The surface this nanobody covers has three parts: one side of a helix near the start of the chain, a patch of strands rich in hydrophobic side chains, and a glycine-rich loop beside them. It belongs to a bacterial iron-sulfur cluster assembly accessory protein. All structures and outcomes here come from computer predictions, not from measurements.

Target sequence: MITLSPRAADQIRQMQRDNAATGQPLRVLVEDGGCSGHQYGMSFDDPRPDDTRMESEGVPIVVDPASLKHLDGTHIDFDDGLQGRGFEIKNPNAKNTCGCGKSFG

Starting nanobody: QLQLVETGGGLVKPGGSLRLSCVVSGFTSKSYVSAWVRQAPGKELEWVSSINSSTGSTYYEDSVKGRFTISTDNAKNTLYLQMSSLKPEDTAVYYCARRDLFRIGKWYWGQGTQVTVSS

Here is the predicted structure of the unmutated complex.
């Protein structure tokens, strides 16, 4: 189960509007990121037959089978407070890996 | 190719001003955060300021509030940092950074521009 904070859901709905994707679910995906570890990504596209479907904070979410293995228990928050860094991932089964160069968040 | 190129650094006396620029090319997302990050000699990277493309909200590290202003010129695809009342402790390499909000955790970086505040 992937969960969104209310702030993350609000930002995602704004991104749907900005990208002409109102009504499309949020796709969350994970790719191998080399020395950075897993790379988390998002897109808006239509559901596929093999997707796992869920909903958090009123946002429909789809995840392909390969990505789902890495995403269970993941919480997505949005920092619009002190530093304004954008989305933050909290995954109890993953840790930060080495950054290739300059990384702070 | 995504590129971030900083300019505007230099040597300035305490109390002086500089305006840093970062020209961004090859970036296609409409949803992003831009930031300035600095590294003083022998120290770790320190976040300085950020701006959210969607909301226009700006954020500042406490030691620069009231002295530094982050802004953008979207027509020129340029991020700015206006620095005023500069102090010797502001001496650092200043980096422009940008995060596509569709790619969680990944920042793209410029090469940096040196700012030296000295008598």
């Amino acid at each position: 189960m992937i969960t969104l904070s209310p702030r993350a859901a609000d930002q995602i709905r704004q991104m749907q509007r900005d990208n002409a994707a109102t009504g499309q679910p949020l796709r969350v995906l994970v790719e191998d990121g080399g020395c950075s570890g897993h790379q988390y990504g998002m897109s808006f596209d239509d559901p596929r037959p093999d997707d796992t479907r869920m909903e958090s904070e009123g946002v429909p979410i789809v995840v392909d089978p390969a990505s789902l293995k890495h995403l269970d228990g993941t919480h997505i928050d949005f920092d619009d407070g002190l530093q304004g860094r954008g989305f933050e991932i909290k995954n109890p089964n993953a840790k930060n890996t080495c950054g290739c160069g300059k990384s702070f968040g | 190719q995504l590129q971030l190129v900083e300019t505007g650094g230099g040597l300035v006396k305490p109390g002086g001003s500089l305006r840093l620029s970062c020209v961004v090319s090859g970036f296609t997302s409409k949803s992003y955060v831009s930031a300035w990050v600095r590294q003083a000699p022998g120290k770790e990277l320190e976040w300085v300021s950020s701006i959210n493309s969607s909301t226009g909200s700006t954020y500042y590290e406490d030691s620069v509030k009231g002295r530094f202003t982050i802004s953008t010129d979207n027509a020129k695809n340029t991020l700015y940092l206006q620095m005023s009342s500069l102090k010797p402790e502001d001496t650092a390499v200043y980096y422009c950074a940008r995060r596509d909000l569709f790619r969680i955790g990944k920042w793209y970086w410029g090469q940096g521009t040196q700012v030296t505040v000295s008598s």

Residues are numbered sequentially along each chain, not by an antibody scheme. At the start, CDR1 meets the helix, CDR2 spans the helix and the loop, and CDR3 lies along the strands. Every change is made in the binder, and each variant is built on and compared with the incumbent, the best design so far.

What does reversing a charge in CDR1 with K30D do? The variant ranks far worse. The binder's K30 only grazes D18 and N19 on the target's helix, yet with aspartate there the nanobody cannot be placed reliably. Repulsion from the negatively charged D18 is a plausible cause.

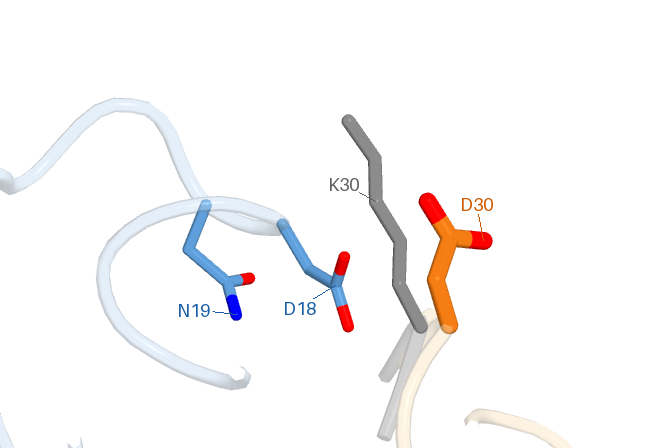
K30D laid onto the earlier design's pose, with the old side chain in gray, the new one in orange and target residues D18 and N19 in blue. Only one of the repeated predictions is pictured each time, with dashes for its possible hydrogen bonds; only those that persist from model to model count as bonds in the text.

How does S31V fare next door? Its predicted effect is strongly negative. The serine rests against the target's M15 and hydrogen-bonds to its N19, while the variant has no dependable pose. Valine lacks the hydroxyl and adds a branch, which may be too much bulk this close to the helix.

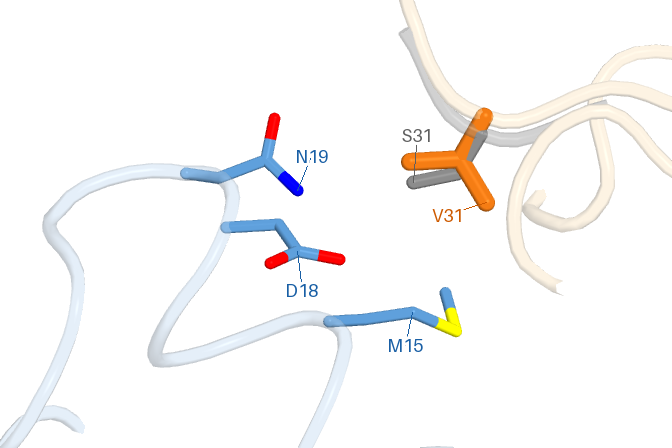
S31V beside target residues M15, D18 and N19.

What happens when F102S removes an aromatic ring from CDR3? The design ranks far worse. F102 sits between the target's helix (M15, N19) and strand (M42, S43, F44), and its backbone hydrogen-bonds to that of M42. With serine, no convincing complex emerges, probably because so small a side chain leaves this largely hydrophobic space empty.

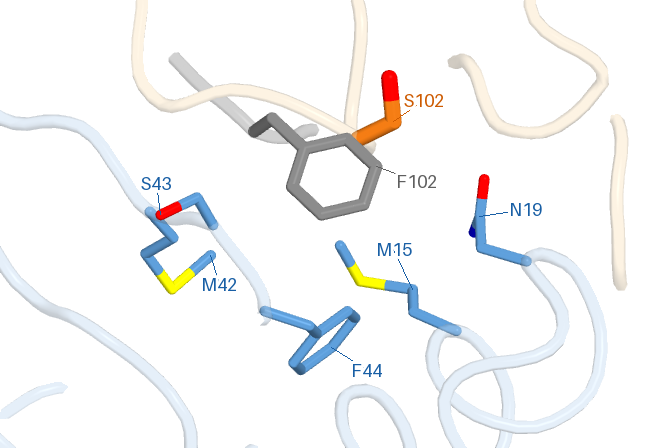
F102S laid onto the earlier design's pose, among target residues M15, N19, M42, S43 and F44.

And when S50A removes a hydroxyl from CDR2? This variant ranks better and becomes the incumbent. The serine's hydrogen bond to the backbone of the target's Q83 gives way to alanine packing against the neighboring L82. The binder's W47 and E61 also reach that leucine, though some other contacts drop away. The loop appears to suit a nonpolar partner here.

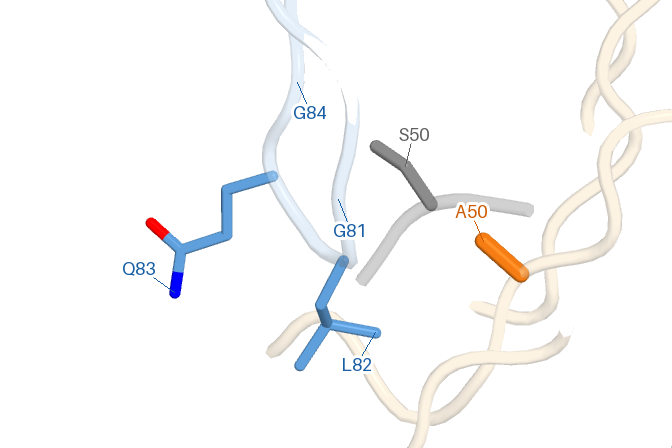
S50A against the target loop from G81 to G84.

What comes of enlarging two nonpolar side chains with V33I/A50L? The predicted effect is positive, and both changes are carried forward. In CDR1, V33 has no consistent partner, whereas I33 touches the target's D80. L50 keeps alanine's contact with the target's L82 and extends to its G81 and R85. Fuller coverage of the loop is a likely explanation, but neither change can be credited alone.

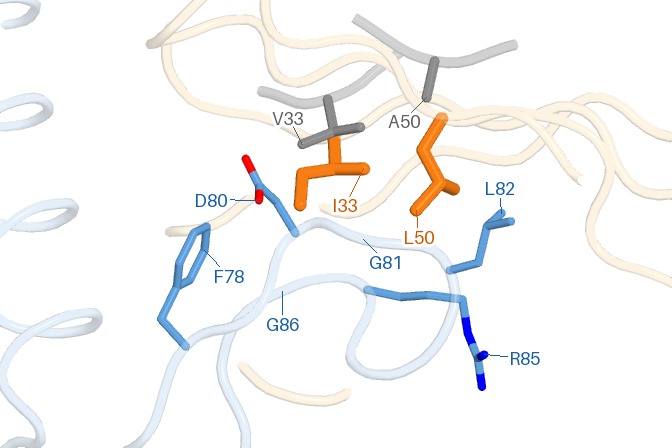
V33I/A50L with target residues including D80, G81, L82 and R85.

How does the interface respond to the extra hydroxyl of F102Y? The variant ranks far below the incumbent. Tyrosine still meets the target's M15 and F44 but loses its N19, M42 and S43, along with the backbone hydrogen bond. The site seems to have little tolerance for a longer ring system with a polar tip.

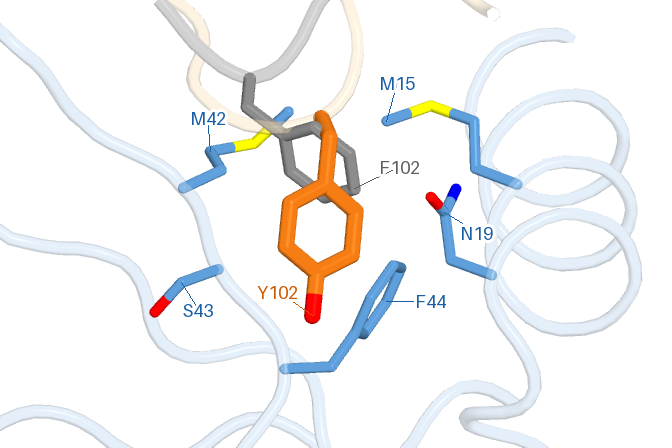
F102Y among target residues M15, N19, M42, S43 and F44.

Where does N52F/R99Q, with changes in CDR2 and CDR3, land? It ranks about the same, so the incumbent stays. Position 52 trades hydrogen bonds to the target's Q11 and D80 for packing against its F78 and D80, and the binder's S54 loses its bonds to the helix. Q99 keeps arginine's bond to the target backbone at R85 but not at F87. New packing may offset the lost bonds, though the paired changes leave that uncertain.

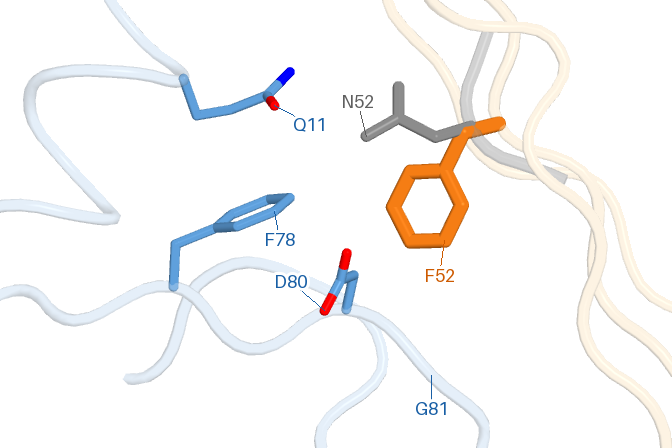
N52F near target residues Q11, F78, D80 and G81.

What about a long, charged side chain in CDR2, with S54R? The predicted effect is large and negative. S54 hydrogen-bonds to the target's Q11 and D18, and the arginine variant finds no trustworthy placement. Arginine could in principle pair with a nearby aspartate, but it probably cannot fit where serine does.

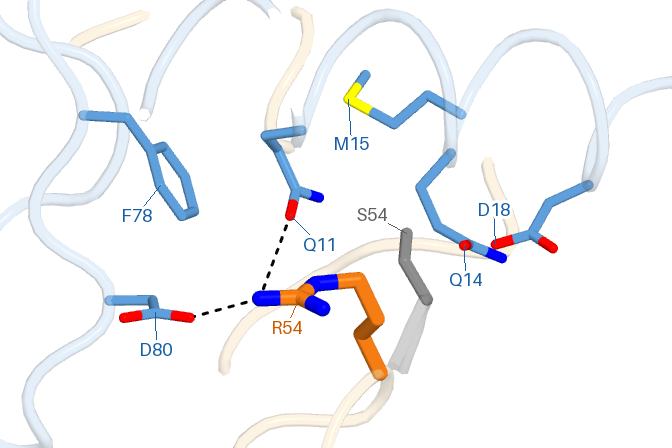
S54R with target residues including Q11, Q14, D18 and D80.

Does the charge reversal R99D matter in CDR3? The ranking hardly moves, and the change is not kept. Arginine bonds to the target backbone at R85 and F87 and lies against G86, while aspartate merely brushes R85. Elsewhere, the binder's I104 gains a backbone hydrogen bond to the target's Q39. The arginine's contacts seem to bring little net benefit.

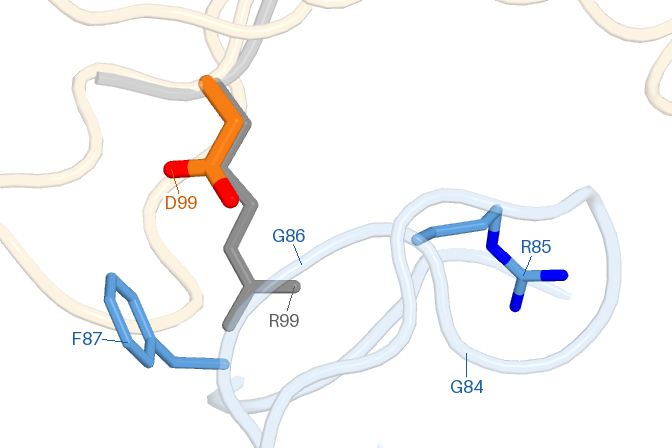
R99D beside target residues G84 to F87.

What does the combination N52S/F102Y give? It ranks far worse. In the incumbent, N52 bonds to the target's Q11 and D80 and F102 bridges helix and strand, but this variant has no pose firm enough to read contacts from. F102Y alone is already very damaging, so the part played by N52S is unknown.

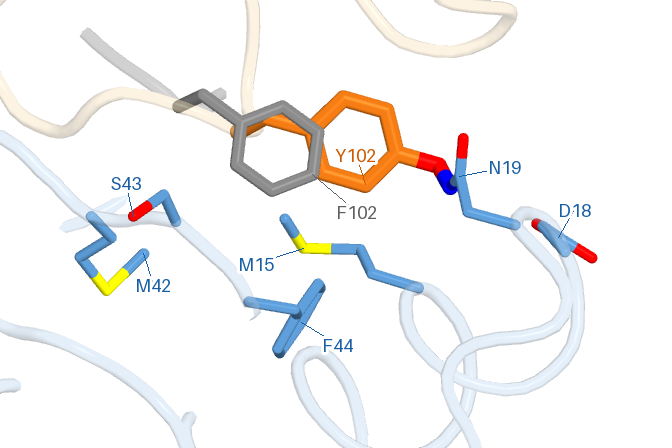
F102Y in the paired variant, with target residues including M15, N19, M42 and F44.

How does Y59L/I104W compare? Its predicted effect is negative. In CDR2, L59 gives up tyrosine's hydrogen bond to the target's D80 and rests on its G81 and L82. In CDR3, W104 reaches further than isoleucine, adding the target's V28, G41 and I76, but loses the backbone pairing with its Y40. The lost hydrogen bonds may outweigh the wider packing, although the cost cannot be pinned on either change.

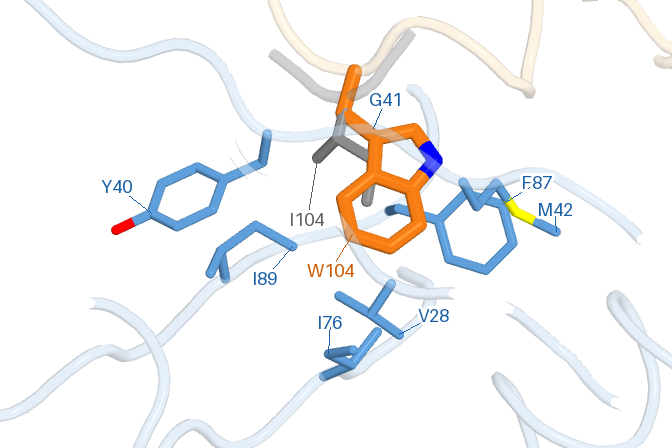
I104W among target residues V28, Y40, G41, M42, I76, F87 and I89.

What if R99L puts a hydrophobic residue in place of the arginine? The variant ranks better and takes over as the incumbent. Leucine cannot make arginine's hydrogen bonds to the target backbone, and it only skims the target's R85 and G86. The contacts do not explain this gain.

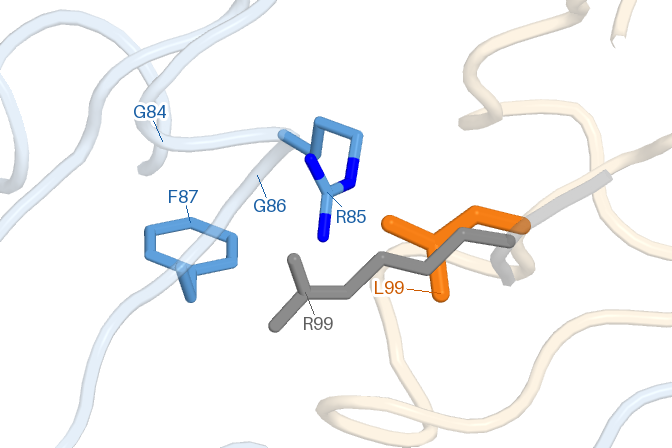
R99L next to target residues G84, R85, G86 and F87.

What does proline do in CDR3, as F102P? It ranks far worse. Of phenylalanine's partners on the target only M15 remains, and a new bond from the binder's S31 to the target's D18 does not make up the difference. Proline has neither the reach of a phenyl ring nor a backbone NH, which may explain why the packing and pairing along the strand both vanish.

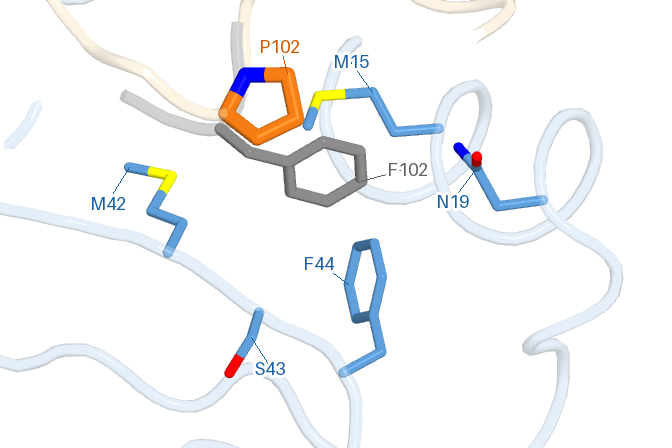
F102P with target residues M15, N19, M42, S43 and F44.

How does S31H, a larger polar residue in CDR1, perform? The predicted effect is strongly negative. Histidine keeps serine's contacts with the target's M15 and N19 and adds its D18. However, the binder's S54 loses the target's Q14 and D18, and F102 loses N19. As with valine, bulk here may disturb how the nanobody sits on the helix.

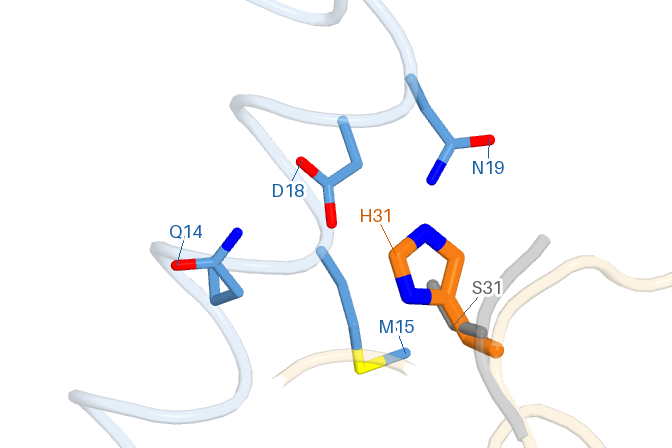
S31H against target residues Q14, M15, D18 and N19.

What follows from making position 52 aliphatic with N52L? The design ranks worse. Leucine lies against the target's F78 and D80 but cannot form asparagine's hydrogen bonds. The binder's S54 also loses its bonds to the helix, and I33 parts from the target's D80. N52F/R99Q sheds the same bonds at 52 and 54 without falling, so leucine may simply offer less in return.

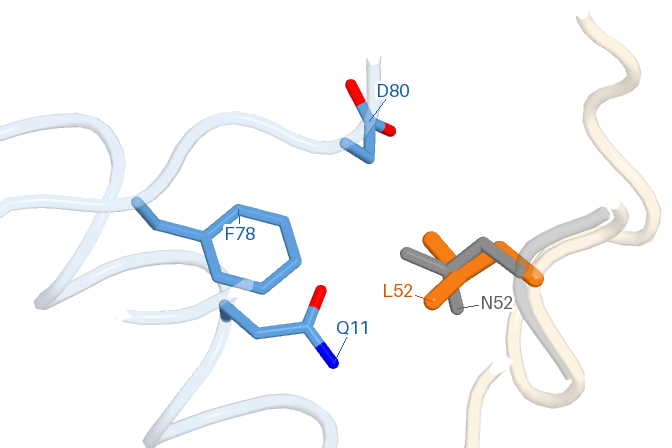
N52L near target residues Q11, F78 and D80.

How do two methionines in CDR3, F102M/R103M, turn out? They rank far below the incumbent. M102 keeps the backbone bond to the target's M42 and still touches its M15, S43 and F44, but no longer packs against N19 or M42. Position 103 makes only glancing contact before and after. Loss of the ring is the likelier cause, though R103M is not tested alone.

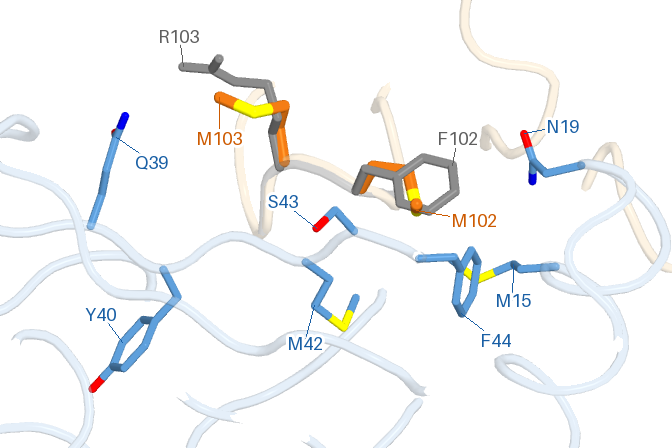
F102M/R103M with target residues including M15, Q39, Y40, M42 and F44.

Does exchanging one polar ring for another, Y59H, make a difference? The predicted effect is about neutral, and tyrosine stays. Histidine preserves the hydrogen bond to the target's D80, while its packing shifts along the loop from D80 and G81 to G81 and L82. Either ring appears able to do this job.

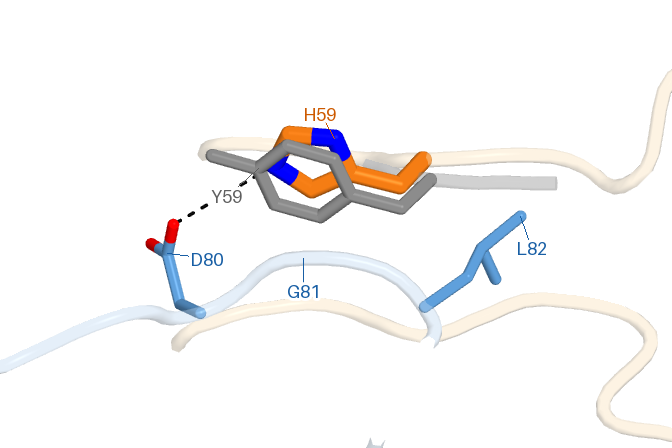
Y59H beside target residues D80, G81 and L82.

What does K30R do in CDR1? It ranks about level with the incumbent and is not adopted. Like lysine, arginine makes only faint contact with the target's D18 and N19. Set beside K30D, this suggests that charge matters more here than the exact shape of the side chain.

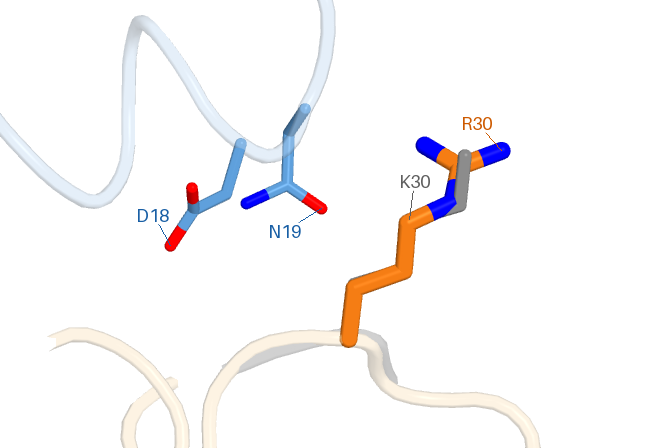
K30R near target residues D18 and N19.

The best design overall carries V33I/S50L/R99L relative to the start. It ranks far better than the starting nanobody, and its interface is predicted with confidence.

Final sequence: QLQLVETGGGLVKPGGSLRLSCVVSGFTSKSYISAWVRQAPGKELEWVSLINSSTGSTYYEDSVKGRFTISTDNAKNTLYLQMSSLKPEDTAVYYCARLDLFRIGKWYWGQGTQVTVSS

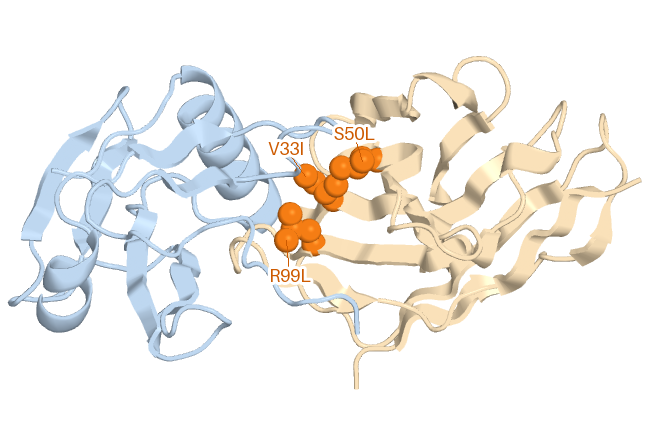
The whole final complex, with the target in pale blue, the binder in pale orange and the side chains that differ from the start as orange spheres.

On this target, the predictions favor a hydrophobic CDR3 anchored by phenylalanine at 102, lodged between the target's M15 and its M42 to F44 strand. Every variant that replaces it ranks far worse, even with tyrosine. Beside it, the binder's L101 covers the target's M15 and F87, and I104 covers its Y40, M42, F87 and I89. Along the loop, the preferred binder residues are isoleucine at 33 together with leucine at 50, leucine at 99, and a ring at 59, tyrosine or histidine, that can hydrogen-bond to the target's D80.

Against the helix, the predictions favor compact polar residues in the binder: serines at 31 and 54 and asparagine at 52, with lysine or arginine nearby at 30. They argue against an acid at 30, added bulk at 31 or 54, leucine at 52 and the Y59L/I104W pair. More contact does not reliably mean a better ranking, so each change is best judged along with what its neighbors gain or lose.